The starting design was a nanobody (VHH) directed at a DUF2693 domain-containing protein from a Flavobacteriales bacterium.

Target sequence: MNLVKETVAQMKGIPEEKELVEALQKAIFEITFNKLDGEERIMTCTKITDMIPEESRPKTDKKAKEGTVTVWDINAKGWRSFRYDRVTKAVPCIF

Starting nanobody: DVQLVESGGGLVQPGGSLRLSCAASESDLSDYHVAWYRQGPGEQRELVAVILRDGSTLYADSVKGRFTISRDNAKNMVYLLMSNLRPEDTAVYYCNRSVFAPWGQGTQVTVSS

This is the structural model for those sequences.
């Protein structure tokens, strides 16, 4: 069974952190989260390696800090991290 | 949701160019991210290019530097300009605005001498 496809098809809320990270490797999402200053951010992002500029891809197999998710921000053309516990919405867009 | 309509495919020699069109009749494409996909014979459908609502683009490695996705919001159209075509680009090409929207019939691109 294709976990990513099943997860995306049934996403009506925020998936568990591990499942969200796995889905980001196969899809483009709109993630809404609250910054520490109270500002709400909406980010269109992905972890699909093939779609990230080659020069920007990770050079090593770095592990994310506990409770954080690192993604490629397509609008900003750069890597961004957010805390999973501050996510208020996660919507798959493209996969 | 009404599926999008793909057009502009055809038979072309290696090194040639084609422009594919993606049209919607009942929805405003400017409200959506839009992507082009392709499916070769016996293969799974693969993501080729994406254009976001703000015009930002993203391309698969296999087409970078050769394909250009664009949108014309006034005409409610999205395009895929394919240049320097290769036989391995032969596929049915689809556009879609949502992973949950139905697929269109696609448009066949055949690159052969």
């Amino acid at each position: 069974m294709n976990l990513v496809k099943e997860t995306v098809a049934q996403m009506k809320g925020i998936p568990e952190e591990k499942e969200l990270v796995e889905a980001l490797q196969k899809a483009i999402f709109e993630i809404t989260f609250n910054k520490l200053d109270g500002e709400e951010r909406i980010m269109t992002c992905t972890k699909i390696t093939d779609m990230i500029p080659e020069e920007s891809r990770p050079k090593t197999d770095k592990k994310a800090k506990e409770g954080t998710v690192t993604v490629w921000d397509i609008n900003a053309k750069g890597w961004r991290s957010f805390r999973y516990d501050r996510v208020t919405k996660a919507v798959p867009c493209i996969f | 949701d009404v599926q999008l309509v793909e057009s502009g495919g055809g038979l072309v020699q290696p090194g040639g160019s084609l422009r594919l069109s993606c049209a919607a009749s009942e929805s405003d494409l400017s409200d959506y991210h839009v992507a082009w996909y392709r499916q070769g014979p016996g293969e799974q459908r693969e993501l080729v290019a994406v254009i976001l609502r703000d015009g930002s683009t993203l391309y698969a490695d296999s087409v970078k530097g050769r394909f250009t996705i664009s949108r014309d919001n006034a005409k409610n159209m999205v395009y895929l300009l394919m240049s320097n075509l290769r036989p391995e680009d032969t596929a049915v090409y689809y556009c879609n605005r949502s992973v949950f929207a139905p697929w269109g019939q696609g448009t066949q691109v055949t690159v052969s001498s």

Residues are numbered sequentially along each chain, not by an antibody scheme. All structures were modelled, and every verdict on binding came from a computed assessment of the interface, not from a measurement.

The nanobody met the target with all three CDRs and part of its framework. In CDR1, H33 hydrogen-bonded to target E30 and lay against target C93 and I94, with binder A35 also beside I94. In CDR2, V50, L52 and L58 covered a largely nonpolar surface formed by target I28, T44, M51, I74 and I94. Binder R53 made a salt bridge with target E30, and binder D54 hydrogen-bonded to target N75.

In CDR3, V99 rested on the target's last residues, C93 to F95, and F100 reached target A9. From the framework, Y37 met target F95, L47 met target M51 and I94, and D61 sat against target D50 while pairing with target R57. Binder K64 was also close to that arginine, despite their like charges. This design was the first baseline, the best so far on which new edits were made.

## Design 1: L52N + D54T

L52N + D54T, both in CDR2, caused a large decrease in predicted affinity. L52 had leaned on target T44 and I74, and D54 had bonded to target N75. The variant could not be placed reliably, so its contacts were unknown. A polar amide is a poor substitute for leucine against an isoleucine, but the two edits could not be separated.

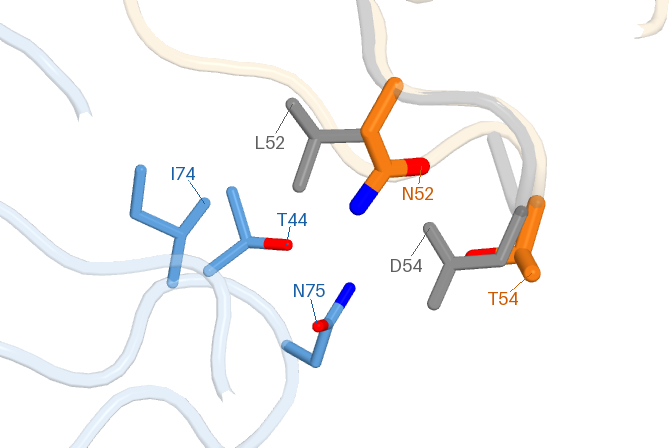
L52N + D54T laid onto the earlier pose near target T44, I74 and N75, with old side chains in gray, new ones in orange and target residues in blue. Throughout, dashed lines are the polar contacts of just the one model drawn; the description keeps to bonds found in a majority of the models.

## Design 2: L52F

L52F alone made a far poorer predicted binder, again with no dependable pose. Phenylalanine is hydrophobic like leucine, but larger and flat. The space beside target T44 and I74 therefore seemed to need a particular shape as well as nonpolar character.

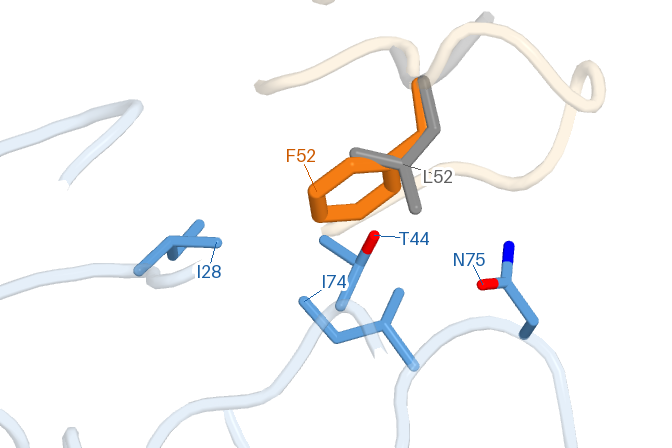
L52F laid onto the earlier pose, with target I28, T44, I74 and N75.

## Design 3: S56T + Y59W

With S56T + Y59W in CDR2, the modelled interaction became much weaker. S56 had only grazed target I74 and N75, and Y59 had been equally peripheral to target D50 and M51. Both replacements added bulk and may have crowded the interface edge, though without a trustworthy pose neither could be singled out.

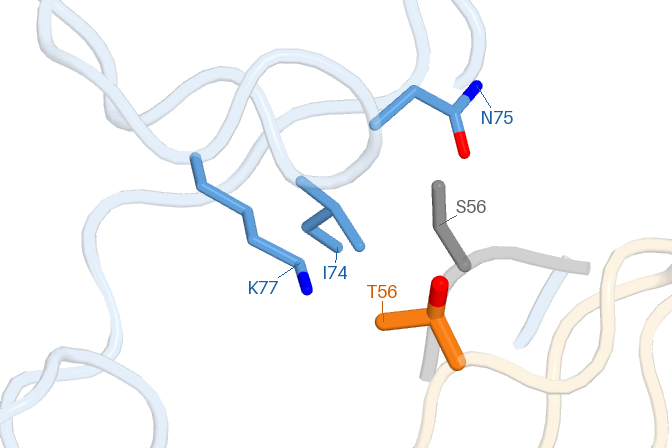
S56T shown with target I74, N75 and K77.

## Design 4: S56D

The predicted effect of S56D was negative. The light contact of serine with target I74 and N75 gave way to an uncertain binding mode. A larger, charged side chain may have been hard to fit and keep hydrated so close to the target loop.

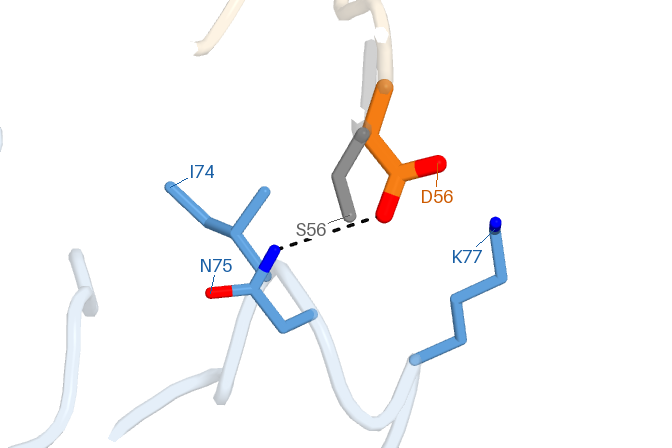
S56D beside target I74, N75 and K77.

## Design 5: S98K

S98K, in CDR3, lowered predicted affinity. The serine had been just within reach of target C93, and the lysine variant had no well-defined placement. A long, charged side chain may not suit a spot next to this fairly nonpolar strand residue.

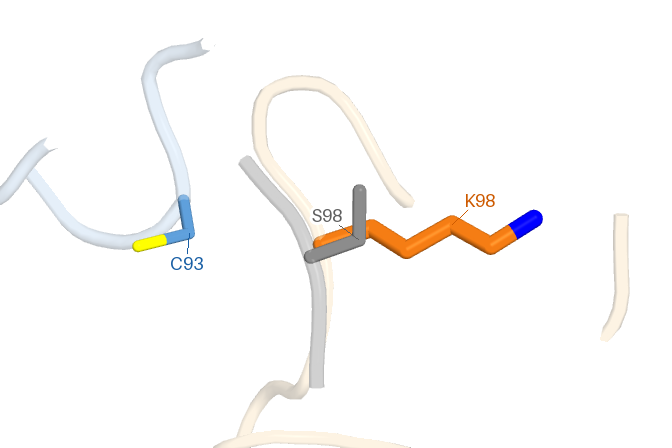
S98K next to target C93.

## Design 6: S56G

S56G gave a predicted gain. Where serine had merely brushed target I74 and N75, glycine made a backbone hydrogen bond to N75. Binder D54 also settled against that asparagine, while binder K64 gained a hydrogen bond to the backbone of target D50 and contact with target M51.

Glycine has no side chain and can adopt backbone angles that other residues resist, which probably let CDR2 approach the target more closely. That would also fit the predicted losses with aspartate and threonine here. This design became the baseline.

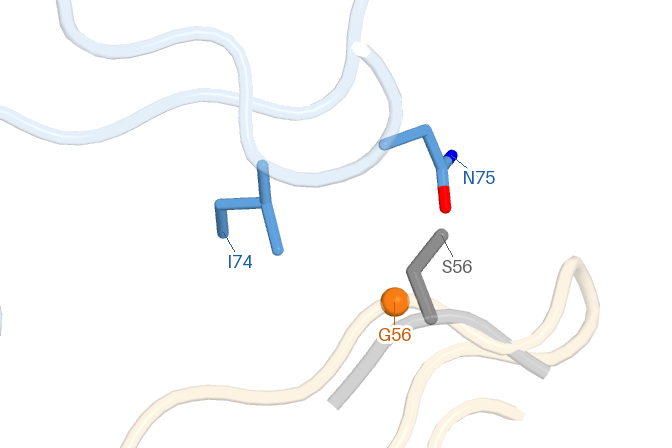
S56G with target I74 and N75.

## Design 7: R53H + D54T

R53H + D54T, in CDR2, weakened the modelled interaction. Histidine, shorter than arginine and mostly neutral, kept no stable contact in place of the salt bridge to target E30. T54 still hydrogen-bonded to target N75 but no longer nestled against it, and the backbone bond from binder G56 to N75 disappeared. Either the lost charge pair or the looser hold on N75 could have been responsible.

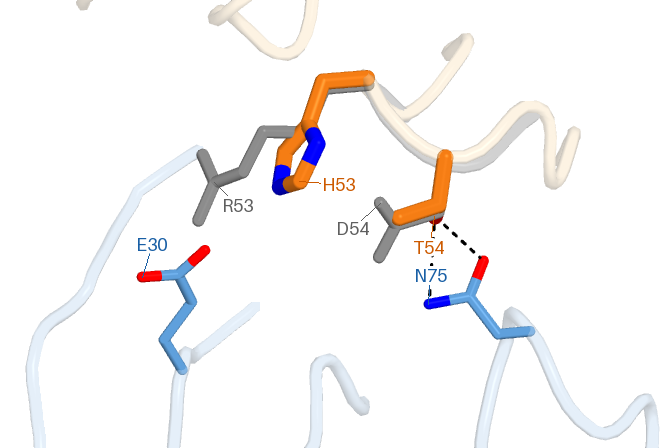
R53H + D54T with target E30 and N75.

## Design 8: V99Y + F100P

Predicted affinity increased with V99Y + F100P in CDR3. V99 had lain against target I94 and F95, whereas Y99 reached target V91. F100 had touched target A9, whereas P100 only skimmed target F95. Binder S98 moved into firmer contact with target C93, and binder K64 lost its contact with target M51.

Proline restricts the backbone and may have steadied a loop shape suited to the target's last strand. The contacts were mostly exchanged, however, and did not clearly explain the result or credit either edit. Both were carried into the new baseline.

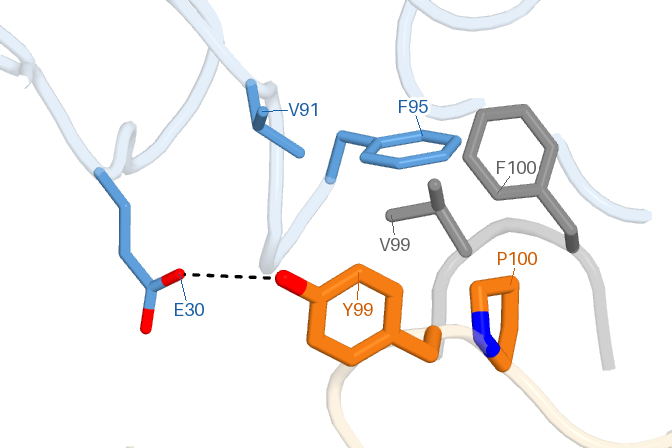
V99Y + F100P with target E30, V91 and F95, the old binder laid onto the new pose.

## Design 9: L52N + G56E

L52N + G56E produced a large predicted loss. The edits replaced the leucine against target T44 and I74 and the glycine bonded to target N75, and no credible pose emerged. Each echoed an earlier setback, asparagine at position 52 or an acidic group at position 56, so both may have contributed.

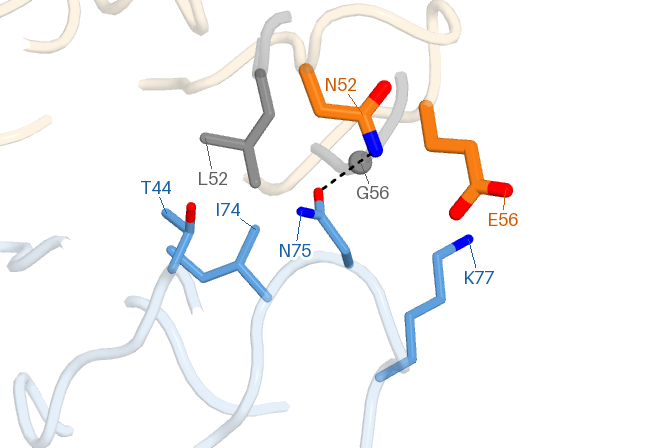
L52N + G56E with target T44, I74, N75 and K77.

## Design 10: V50I

V50I, in CDR2, was a poorer predicted binder than the baseline. Isoleucine kept valine's contacts with target I28 and I94 and added target M51, so the contacts alone did not account for the outcome. The extra carbon may have overfilled a space that valine already fitted.

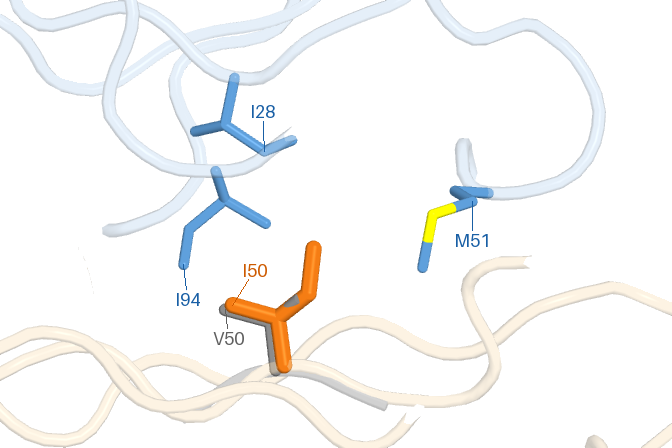
V50I among target I28, M51 and I94.

## Design 11: L58N

The modelled interaction grew far weaker with L58N in CDR2. Leucine had spanned target M51 and I74. Asparagine stayed against M51 and hydrogen-bonded to its backbone but lost I74, while binder D61 gained a backbone hydrogen bond to target D50. The new polar bonds apparently could not repay the loss of hydrophobic cover, since an amide must shed water to sit on such a surface.

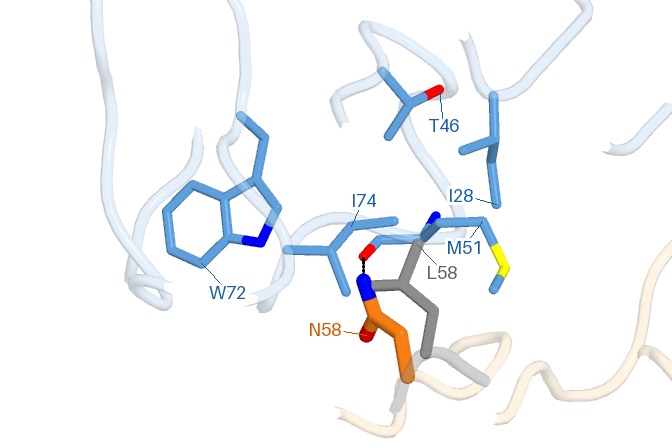
L58N with target I28, T46, M51, W72 and I74.

## Design 12: R53K + L58I

R53K + L58I, both in CDR2, had a positive predicted effect. In the baseline model R53 no longer held a consistent target contact, and K53 came only marginally close to target E30. I58 met the same target M51 and I74 as leucine had.

Isoleucine branches nearer the backbone and may have fitted this patch more snugly, but the contacts changed too little to show which edit mattered. The pair was kept, and this design became the baseline.

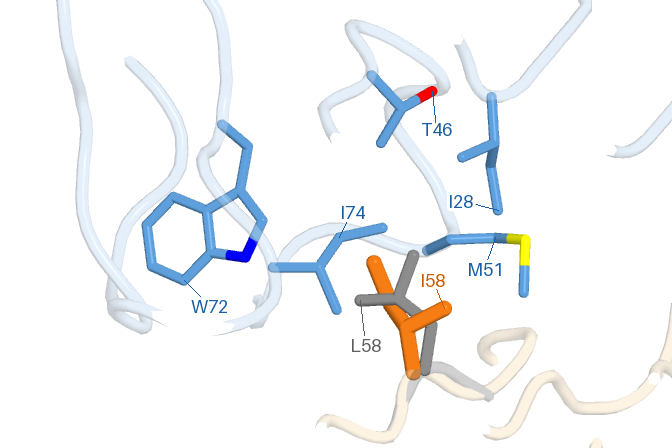
L58I with target I28, T46, M51, W72 and I74.

## Design 13: Y59M + S98K

Predicted affinity fell with Y59M + S98K. M59, like the tyrosine, stayed at the fringe of target D50 and M51. K98 made only glancing contact with target C93, where serine had sat closely, although binder Y99 picked up target A9 and F95. Lysine was the likelier cause, given its predicted loss alone in design 5, but methionine was never tested separately.

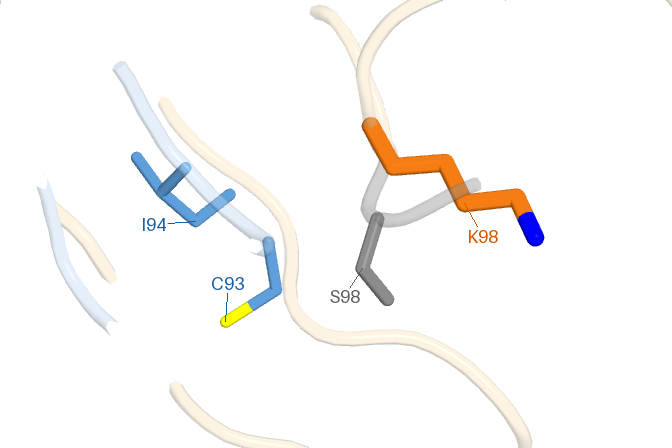
S98K with target C93 and I94.

## Design 14: G56Y + I58W

G56Y + I58W brought a steep drop in predicted affinity, and the complex could not be modelled with confidence. Large rings replaced both the glycine bonded to target N75 and the isoleucine against target M51 and I74. This closely fitting part of CDR2 probably lacked room for one or both.

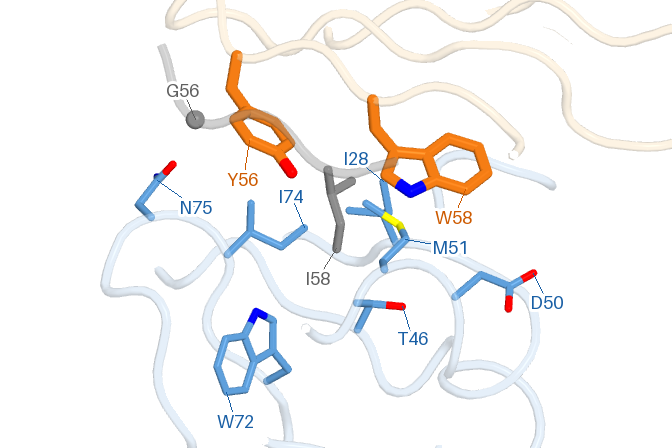
G56Y + I58W with target I28, T46, D50, M51, W72, I74 and N75.

## Design 15: G56S + I58L

G56S + I58L restored two starting residues and gave a predicted loss. Serine gave up the backbone bond to target N75 and only grazed it and I74, while leucine kept contact with target M51 and I74. Binder Y99 gained a hydrogen bond to target E30, and binder H33 lost target C93. The result agreed with the preference for glycine in design 6, leaving the role of position 58 unresolved.

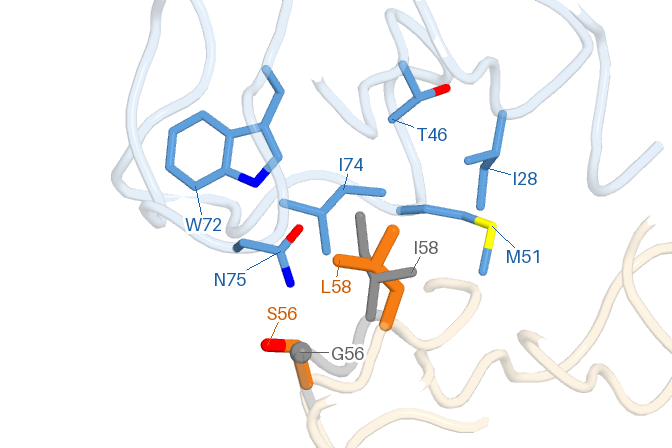
G56S + I58L with target I28, T46, M51, W72, I74 and N75.

## Design 16: Y99F

Y99F left predicted affinity essentially unchanged. In this baseline Y99 had only faint contact with target C93, as did phenylalanine. The hydroxyl seemed to contribute little, and the baseline kept its tyrosine.

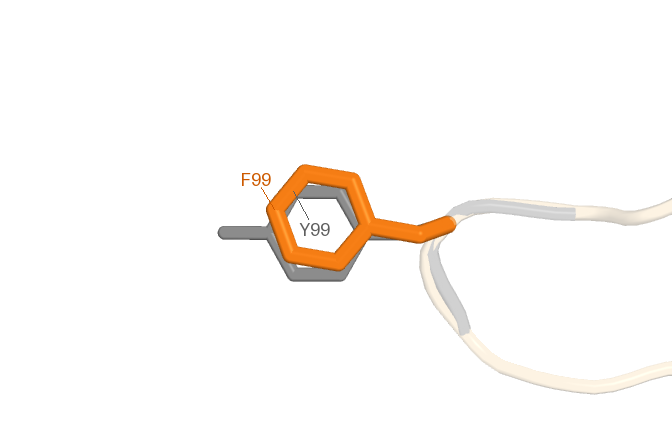
Y99F, with no target residue close enough to be drawn.

## Design 17: H33K + S98A

H33K + S98A, in CDR1 and CDR3, made a much poorer predicted binder with no reliable pose. H33 had hydrogen-bonded to target E30 while its ring lay against target T44, C93 and I94, and S98 had also adjoined C93. Lysine could in principle pair with the glutamate but would hardly reproduce the ring's fit. The alanine may also have played a part.

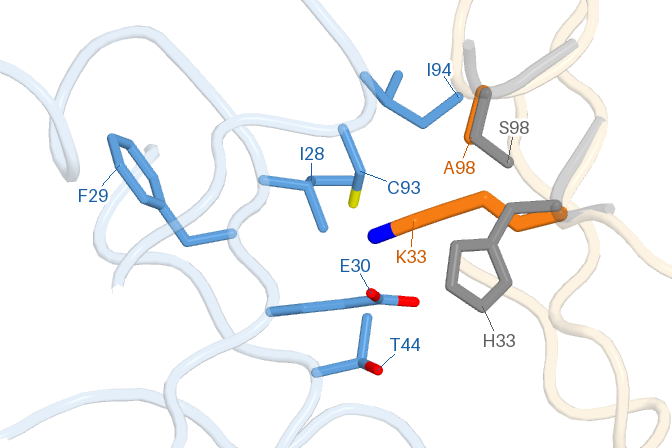
H33K + S98A laid onto the earlier pose, with target I28, F29, E30, T44, C93 and I94.

## The final design and what the target wants

Design 12 was the best overall, carrying R53K + S56G + L58I + V99Y + F100P. It was a far better predicted binder than the start, with a confidently modelled interface.

Final nanobody: DVQLVESGGGLVQPGGSLRLSCAASESDLSDYHVAWYRQGPGEQRELVAVILKDGGTIYADSVKGRFTISRDNAKNMVYLLMSNLRPEDTAVYYCNRSYPAPWGQGTQVTVSS

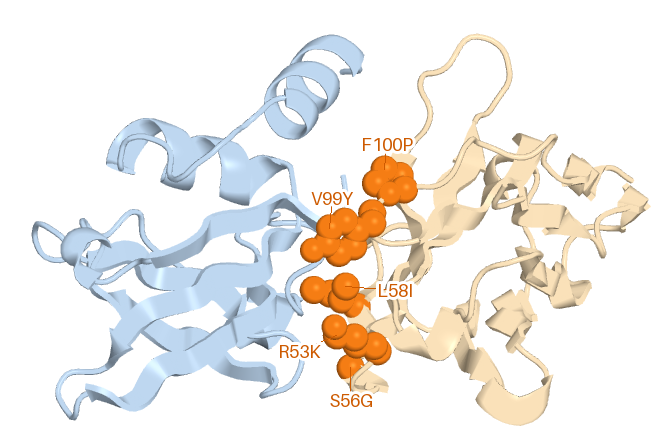
The whole final complex, with the target in pale blue, the binder in pale orange and side chains that differ from the start as orange spheres.

The predictions favored closely fitted aliphatic side chains on the surface formed by target I28, T44, M51, I74 and I94: valine at binder position 50, leucine at 52, and isoleucine or leucine at 58. At target N75 they favored glycine at binder position 56, bonding through its backbone, with D54 alongside. Binder H33 linked a hydrogen bond to target E30 with nonpolar contact, whereas a salt bridge from position 53 was not needed in the final model.

In CDR3, the predictions favored a small serine at 98 against target C93, and the pairing of an aromatic residue at 99 with proline at 100. Binder A35, Y37 and L47 supplied further nonpolar contact around target M51, I94 and F95, and binder D61 and K64 made polar bonds to the target loop from D50 to R57. These five were never edited, so only their contacts spoke for them.

The changes to avoid, according to the predictions, were extra bulk at binder positions 50 and 52, any of the side chains tried at 56, a polar amide at 58 and lysine at 98. Asparagine at 52, tryptophan at 58 and lysine at 33 were also disfavored, though only tested alongside other edits. Overall, the models preferred a close fit to added size or extra hydrogen bonds on the nonpolar surface.